# Nanobody mutations against a Sulfurospirillum acyltransferase

Target, an acyltransferase from Sulfurospirillum: MKIVRITKNDLPKLSTLFTEFIGTKSNLGKMSSSLDSIMANPNYSVLGAKIEDDLIGSAMGIICFDLVGECQSFMVIENVVVATHARSKGVGRALMSALEAEALKANCRYIMLVSSISRVDAHEFYKSLGYETDGFKGFKKYMV

Starting nanobody, numbered sequentially along the chain: EVQLVESGGGLVQAGGSLRLSCVASGIDVEYSLLAWYRQPPGNERDWVATIIVDYIKYADSVKGRFTVSRDNAKNTLYLQMNSLEPEDTATYYCWDQSNKIWGQGTLVTVSS

Predicted starting complex, target first:
Amino acid sequence: MKIVRITKNDLPKLSTLFTEFIGTKSNLGKMSSSLDSIMANPNYSVLGAKIEDDLIGSAMGIICFDLVGECQSFMVIENVVVATHARSKGVGRALMSALEAEALKANCRYIMLVSSISRVDAHEFYKSLGYETDGFKGFKKYMV
Amino acid sequence: EVQLVESGGGLVQAGGSLRLSCVASGIDVEYSLLAWYRQPPGNERDWVATIIVDYIKYADSVKGRFTVSRDNAKNTLYLQMNSLEPEDTATYYCWDQSNKIWGQGTLVTVSS
């Protein structure tokens, strides 16, 4: 298994993974344009897990600048997806560890992510990686 | 159950070298956020180095003298310490950030 940066050739398979995880049909043309913007921004890390060129998982980390204290950055993680047939093979752990390495390299003070309260299996996964579930509340507002 | 067991400490003359080991169980060192700390006599624990996957970050006081590595097959983290100075005298600890687990420590004494 290899952890790589997502390229345009990966977008059709990545779209399939997002549909399975999120349930929303992806627009490939808009995905391609969005990836151009992501690749032009060094604070984005969009990683994929591959076995023999088959994309079986992906995760995105965004390094955010900060103005508090020593102005250390922090990372936000989104879009963690693993193909159903590749679950329990350490794919999620490998993706998250690669993003944590990017965060450490960028001197991030912390990493945060939000998971739906109904995704209990995902919560146990993140807890096993040392992500805290107490002491904070996440708030999400849809603009559309 | 996560356990970390350090070894390889001892007495060495200034300018000498030692290699410390941290054998892990209950975690996979390949994907774990692990660190070395040290506690000089009568002082607080000081950060030495952190490793995640293939990225390693060192404290300024040890850069160029200390090297972290791991053996995934033996599930073991290493700290190679070269050009040791009396100020490096401390108990050295392995730390698992995710589980917040310390090892028991191994004493390194650097004589003048």
């Amino acid at each position: 298994m290899k952890i790589v940066r997502i390229t345009k050739n990966d977008l059709p398979k990545l779209s399939t993974l997002f549909t399975e995880f999120i349930g929303t049909k992806s627009n490939l043309g808009k995905m391609s344009s969005s990836l151009d913007s992501i690749m032009a921004n060094p604070n984005y890390s969009v990683l994929g897990a591959k076995i023999e060129d088959d994309l079986i998982g992906s995760a995105m980390g965004i390094i955010c600048f900060d103005l508090v204290g020593e102005c250390q950055s922090f990372m936000v993680i989104e879009n963690v997806v693993v193909a159903t047939h590749a679950r329990s093979k350490g794919v999620g752990r490998a993706l998250m560890s690669a993003l944590e390495a990017e965060a450490l390299k960028a001197n991030c003070r912390y990493i945060m992510l939000v998971s739906s309260i109904s995704r209990v299996d995902a919560h146990e996964f993140y807890k096993s990686l040392g992500y805290e579930t107490d002491g904070f509340k996440g708030f999400k507002k849809y603009m559309v | 159950e996560v356990q970390l067991v350090e070894s390889g400490g001892g007495l060495v003359q200034a300018g000498g070298s030692l290699r410390l080991s941290c054998v892990a169980s209950g975690i996979d060192v390949e994907y774990s956020l692990l660190a070395w700390y040290r506690q000089p006599p009568g002082n607080e624990r000081d950060w030495v180095a952190t490793i995640i996957v293939d990225y390693i970050k060192y404290a300024d006081s040890v850069k160029g003298r200390f090297t972290v590595s791991r053996d995934n097959a033996k599930n073991t983290l290493y700290l190679q310490m070269n050009s040791l100075e009396p100020e490096d005298t401390a108990t050295y600890y392995c730390w698992d950030q995710s589980n917040k687990i310390w090892g028991q420590g191994t004493l390194v004494t650097v004589s003048s």

All structures and outcomes here are computed, with each mutation's effect inferred from a predicted interface rather than measured.

## Trial 1: S98W

Ser98, in the binder's CDR3, rests against target Leu129 and hydrogen-bonds to its backbone. With tryptophan here, the design is predicted to bind better and becomes the current lead.

Trp98 keeps both interactions, adds packing against target Arg93, Ser97 and Glu100, and hydrogen-bonds to Glu100. The indole probably helps by combining a broad surface with a hydrogen-bond donor. Elsewhere, binder Tyr31 and Ser32 gain hydrogen bonds to target Arg93, while CDR2 loses some contact with target Leu104 and Asn107.

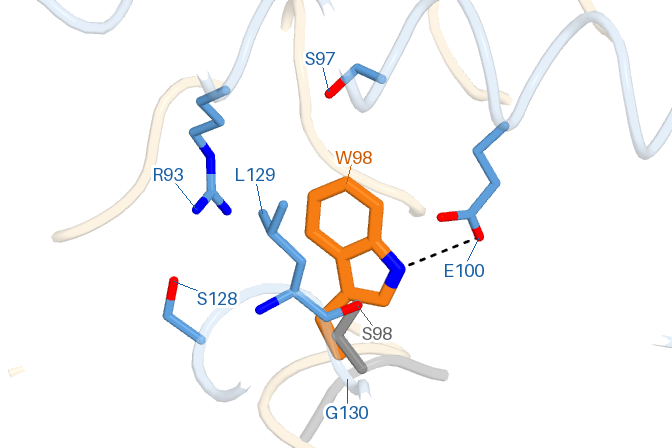
S98W beside target Arg93, Ser97, Glu100, Ser128, Leu129 and Gly130, with the old side chain gray, the new one orange and the target's residues blue. In every panel, a dashed line is a polar contact in that particular model; the text counts only contacts that most of the models share.

## Trial 2: V53F

In CDR2, Val53 touches only target Ser97. The phenylalanine variant outperforms the current lead in silico and replaces it.

Phe53 still meets Ser97 and also reaches target Ile3 and Ala98. Covering these nonpolar side chains likely outweighs the contacts that binder Tyr31 loses with target Ser97.

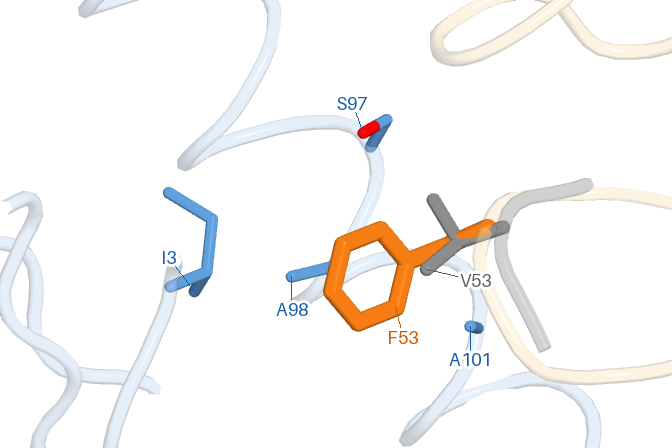
V53F with target Ile3, Ser97, Ala98 and Ala101.

## Trial 3: N99R

Asn99 of CDR3 has no consistent contact with the target. Arginine in its place is predicted to bind far worse, and the current lead stands.

Arg99 brings a positive charge close to target Arg93, so repulsion is a plausible cause. Binder Ser32 and Trp98 both lose their interactions with that target arginine.

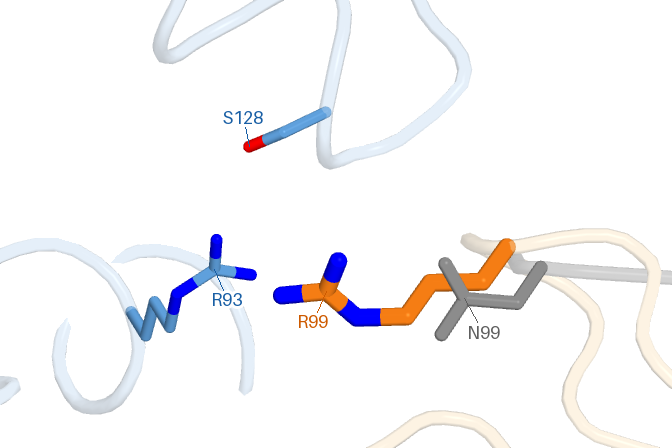
N99R with target Arg93 and Ser128.

## Trial 4: L33M

CDR1 residue Leu33 only grazes target Glu100 and Leu104. Swapping it for methionine leaves predicted binding about the same, so the mutation is not kept.

Met33 brushes the same pair just as lightly. Binder Thr50 and Lys57 gain contacts, but the salt bridge from binder Asp54 to target Lys105 disappears. One hydrophobic side chain seems to serve as well as the other at this marginal position.

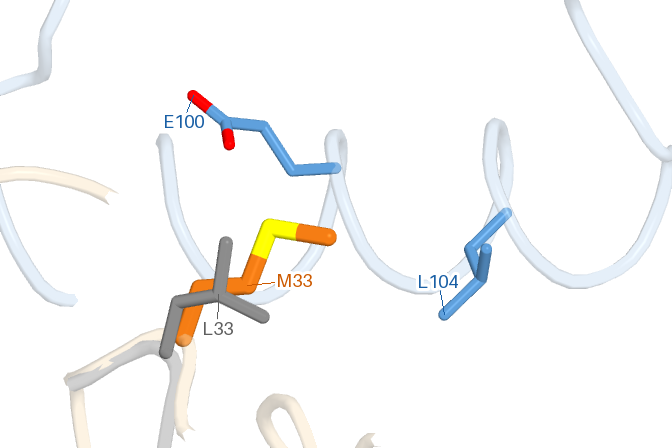
L33M with target Glu100 and Leu104.

## Trial 5: S32G

Ser32, also in CDR1, hydrogen-bonds to target Arg93. Reducing it to glycine gives a design that is predicted to bind better, and this is now the current lead.

Gly32 makes no lasting contact, and binder Trp98 comes away from target Arg93. However, binder Tyr31 recovers its packing and backbone hydrogen bond with target Ser97, and binder Lys57 meets target Leu104. Glycine's backbone freedom may let the loop settle against the target helix, which could be worth more than an exposed hydrogen bond.

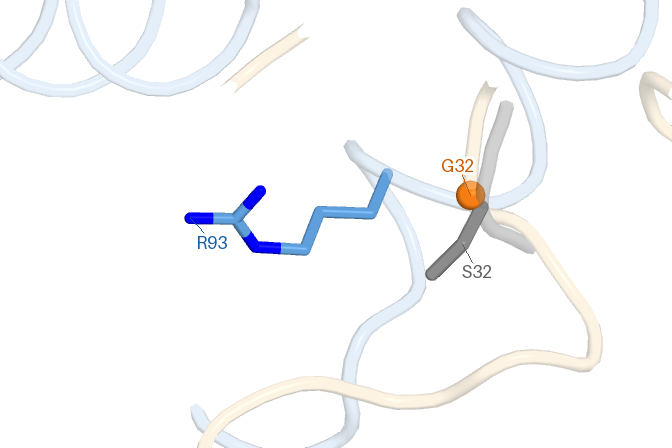
S32G with target Arg93.

## Trial 6: N99R

The arginine mutation is repeated in the Gly32 background, where binder Asn99 lightly brushes target Ser128. It underperforms in silico by a wide margin and is discarded.

No reliable binding arrangement emerges, so there are no new contacts to read. The repulsion from target Arg93 suggested by trial 3 would fit this result too.

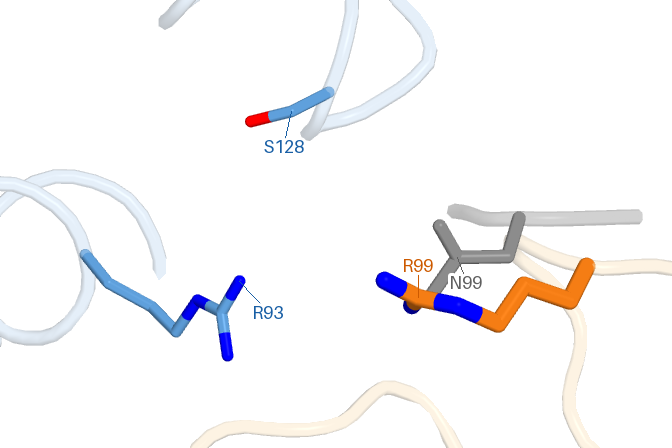
N99R in the Gly32 background, with target Arg93 and Ser128.

## Trial 7: Y31G

Tyr31 of CDR1 lies against target Met1, Ala94 and Ser97, and makes a backbone hydrogen bond to Ser97. With glycine here, the nanobody is predicted to bind much worse, so tyrosine stays.

The hydrogen bond survives, but all the packing is gone. The value of this position therefore appears to depend heavily on its side chain.

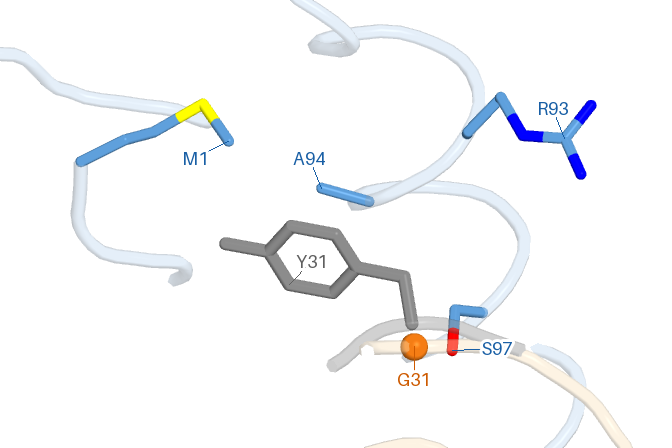
Y31G with target Met1, Arg93, Ala94 and Ser97.

## Trial 8: I52M

Ile52 in CDR2 sits against Ser97, Glu100, Ala101 and Leu104 on a target helix. The methionine variant is predicted to bind far worse and is dropped.

The model cannot place this nanobody with confidence. Methionine is also hydrophobic, but it is longer, unbranched and more flexible, and may fit poorly so close to the helix.

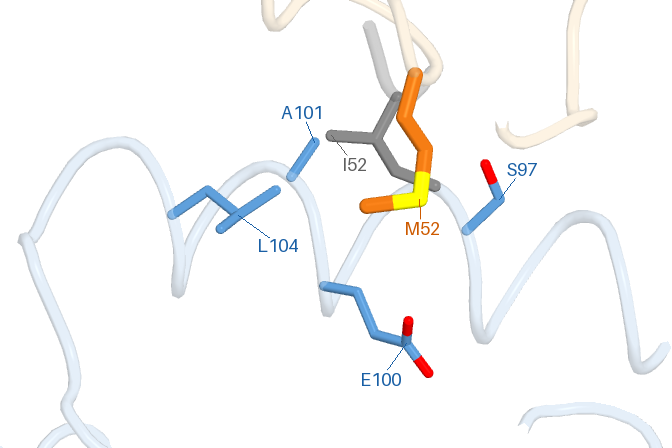
I52M with target Ser97, Glu100, Ala101 and Leu104.

## Trial 9: F53L

Binder Phe53 covers target Ile3, Ser97 and Ala98, and in the current lead it also makes a backbone hydrogen bond to Ser97. Leucine underperforms in silico, so phenylalanine is retained.

Leu53 keeps the packing on Ser97 and Ala98 but loses Ile3 and the hydrogen bond, while binder Tyr31 parts from target Met1. Like the original valine, leucine seems too short to reach the target's N-terminal segment.

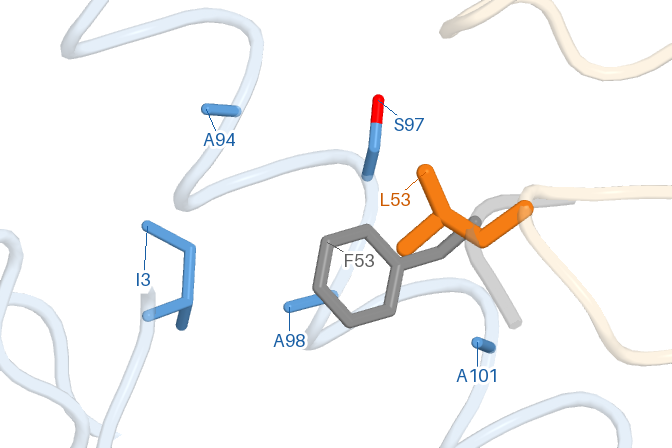
F53L with target Ile3, Ala94, Ser97, Ala98 and Ala101.

## Trial 10: W98F

Binder Trp98 presses against target Ser97, Glu100 and Leu129 and hydrogen-bonds to Glu100. Changing it to phenylalanine yields a design predicted to bind much worse, and the current lead is unchanged.

The variant has no well-defined position on the target. Phenylalanine offers less surface than tryptophan and, unlike both tryptophan and the original serine, has no side-chain hydrogen-bond donor. An aromatic ring alone appears insufficient at this partly polar site.

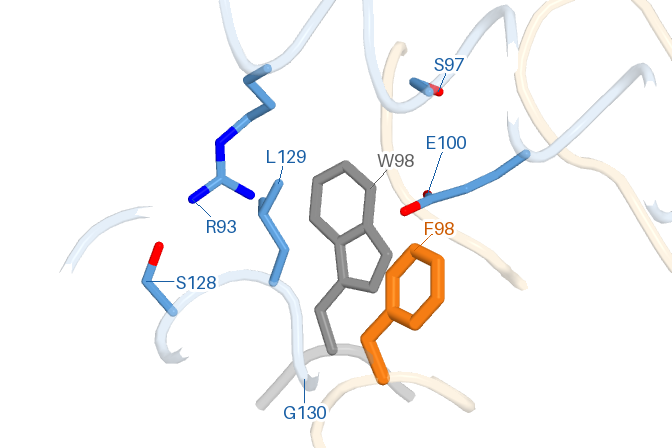
W98F with target Arg93, Ser97, Glu100, Ser128, Leu129 and Gly130.

## Trial 11: I52V

Binder Ile52, which contacts target Ser97, Glu100, Ala101 and Leu104, is shortened by one carbon to valine. The variant outperforms the current lead in silico and takes its place.

Val52 touches the same residues, so the contacts do not explain the gain. Together with the methionine result, it suggests a tight space that suits a compact, β-branched side chain.

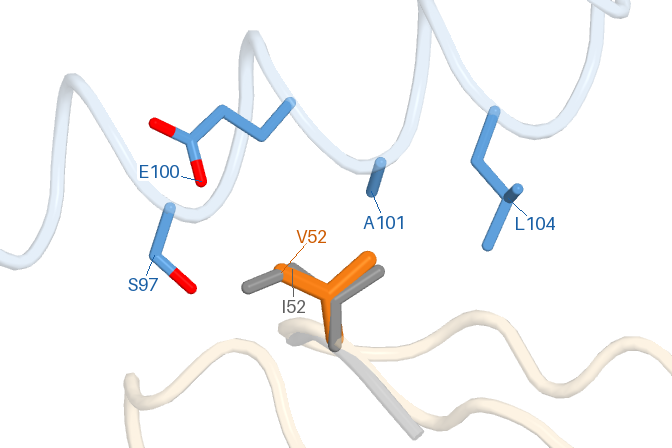
I52V with target Ser97, Glu100, Ala101 and Leu104.

## Trial 12: Y31F

This mutation removes the hydroxyl from binder Tyr31, the residue lying against target Met1, Ala94 and Ser97. The result is predicted to bind worse and is not carried forward.

Phe31 preserves all that packing and the backbone hydrogen bond to Ser97, which leaves the loss unexplained by contacts. The milder penalty than with glycine suggests that the ring does much of the work and the hydroxyl adds something further.

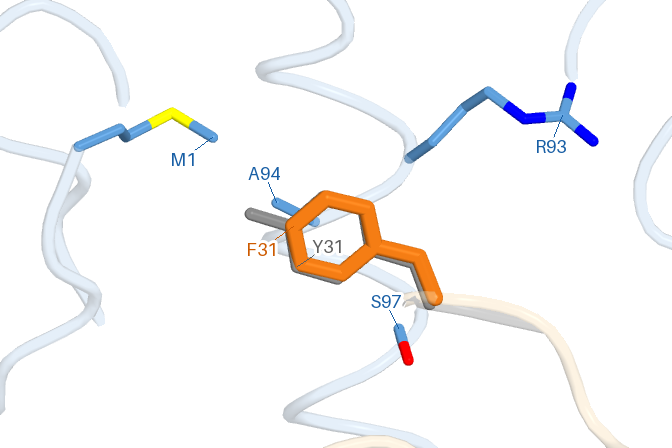
Y31F with target Met1, Arg93, Ala94 and Ser97.

## Trial 13: F53D

Aspartate replaces binder Phe53, whose ring spans target Ile3, Ser97 and Ala98. In silico, this design underperforms heavily, and the current lead remains.

No trustworthy complex is predicted. A short, charged side chain would give up the ring's coverage and probably pay a cost for shedding water beside nonpolar residues.

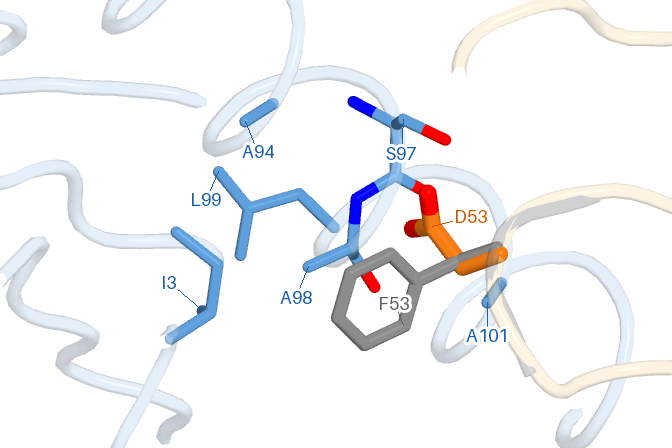
F53D laid onto the earlier design's pose, with target Ile3, Ala94, Ser97, Ala98, Leu99 and Ala101.

## Trial 14: V52F

Binder Val52 nestles against target Ser97, Glu100, Ala101 and Leu104. With phenylalanine at this position, the design is predicted to bind far worse, so valine is kept.

The nanobody's placement becomes uncertain. Crowding is the likely reason, since valine is preferred to isoleucine here and methionine also fares badly.

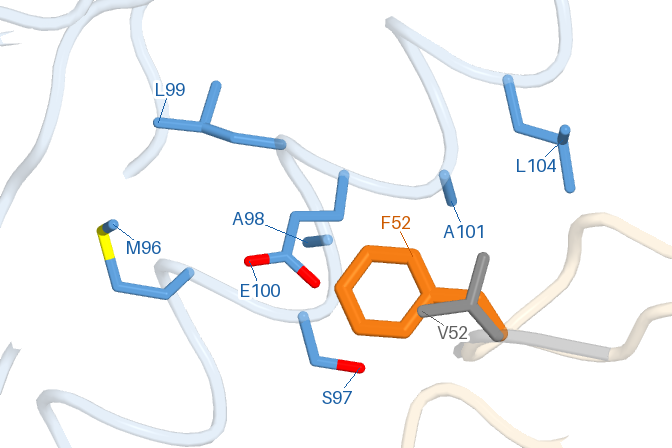
V52F laid onto the earlier design's pose, with target Met96, Ser97, Ala98, Leu99, Glu100, Ala101 and Leu104.

## Trial 15: F53L

Leucine is tried again, now beside Val52, in place of the binder phenylalanine that contacts target Ile3, Ser97 and Ala98. The variant is predicted to bind much worse than the current lead and is set aside.

As in trial 9, Leu53 loses target Ile3 and the backbone hydrogen bond to Ser97, and binder Tyr31 loses target Met1. Insufficient reach again seems likely, though the contacts do not show why the penalty is larger this time.

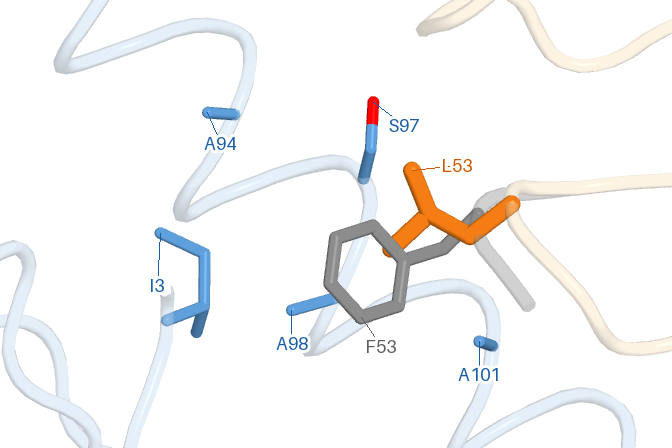
F53L in the Val52 background, with target Ile3, Ala94, Ser97, Ala98 and Ala101.

## Trial 16: T50D

Thr50 of CDR2 leans on target Leu104. Its aspartate replacement underperforms severely in silico and is not adopted.

The prediction gives no dependable pose. Threonine can offer the leucine a methyl group, whereas aspartate would put a charge against it, probably an unfavorable exchange.

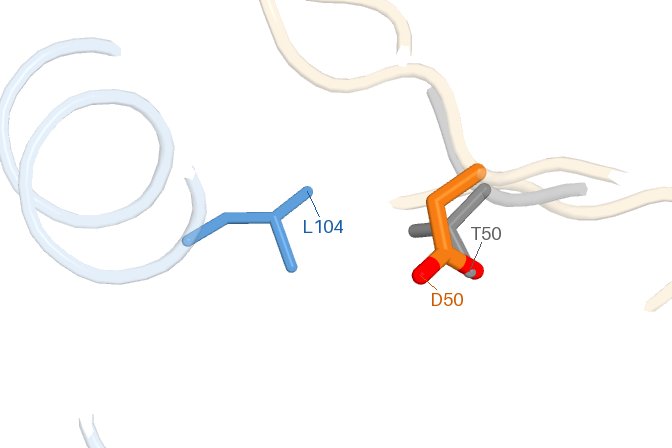
T50D with target Leu104.

## The final design and what the target favors

The best design overall comes from trial 11. It carries S32G, I52V, V53F and S98W, has a confidently modelled interface, and is predicted to bind far better than the starting nanobody.

Final sequence: EVQLVESGGGLVQAGGSLRLSCVASGIDVEYGLLAWYRQPPGNERDWVATIVFDYIKYADSVKGRFTVSRDNAKNTLYLQMNSLEPEDTATYYCWDQWNKIWGQGTLVTVSS

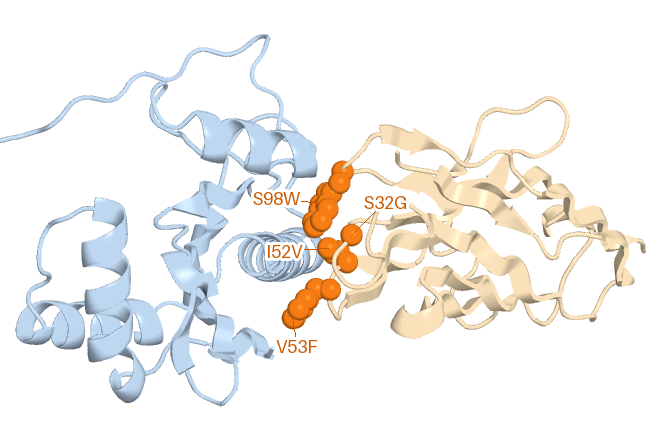
The whole final complex, with the target pale blue, the binder pale orange and side chains that differ from the start as orange spheres.

The predictions favor a binder that covers the target helix from Arg93 to Lys105 and reaches the residues on either side. Binder positions 31, 52, 53 and 98 appear to carry the interface, and all contact target Ser97.

Position 52 does best with a small, branched hydrophobic residue, valine, against target Ala101 and its neighbors. Position 53 favors an aromatic ring that extends to target Ile3. Position 31 prefers tyrosine over target Met1 and Ala94, and position 98 prefers tryptophan, which bridges to target Leu129 and hydrogen-bonds to Glu100.

In support, glycine is favored over serine at binder position 32, and position 33 accepts leucine or methionine. Binder Thr50, Tyr55 and Lys57 surround target Leu104, and binder Trp98 and Lys100 hydrogen-bond to the backbone of target Gly130.

The predictions argue against longer or bulkier side chains at binder position 52, smaller ones at 31, 53 and 98, aspartate at 50 or 53 beside nonpolar target residues, and arginine at 99 near target Arg93.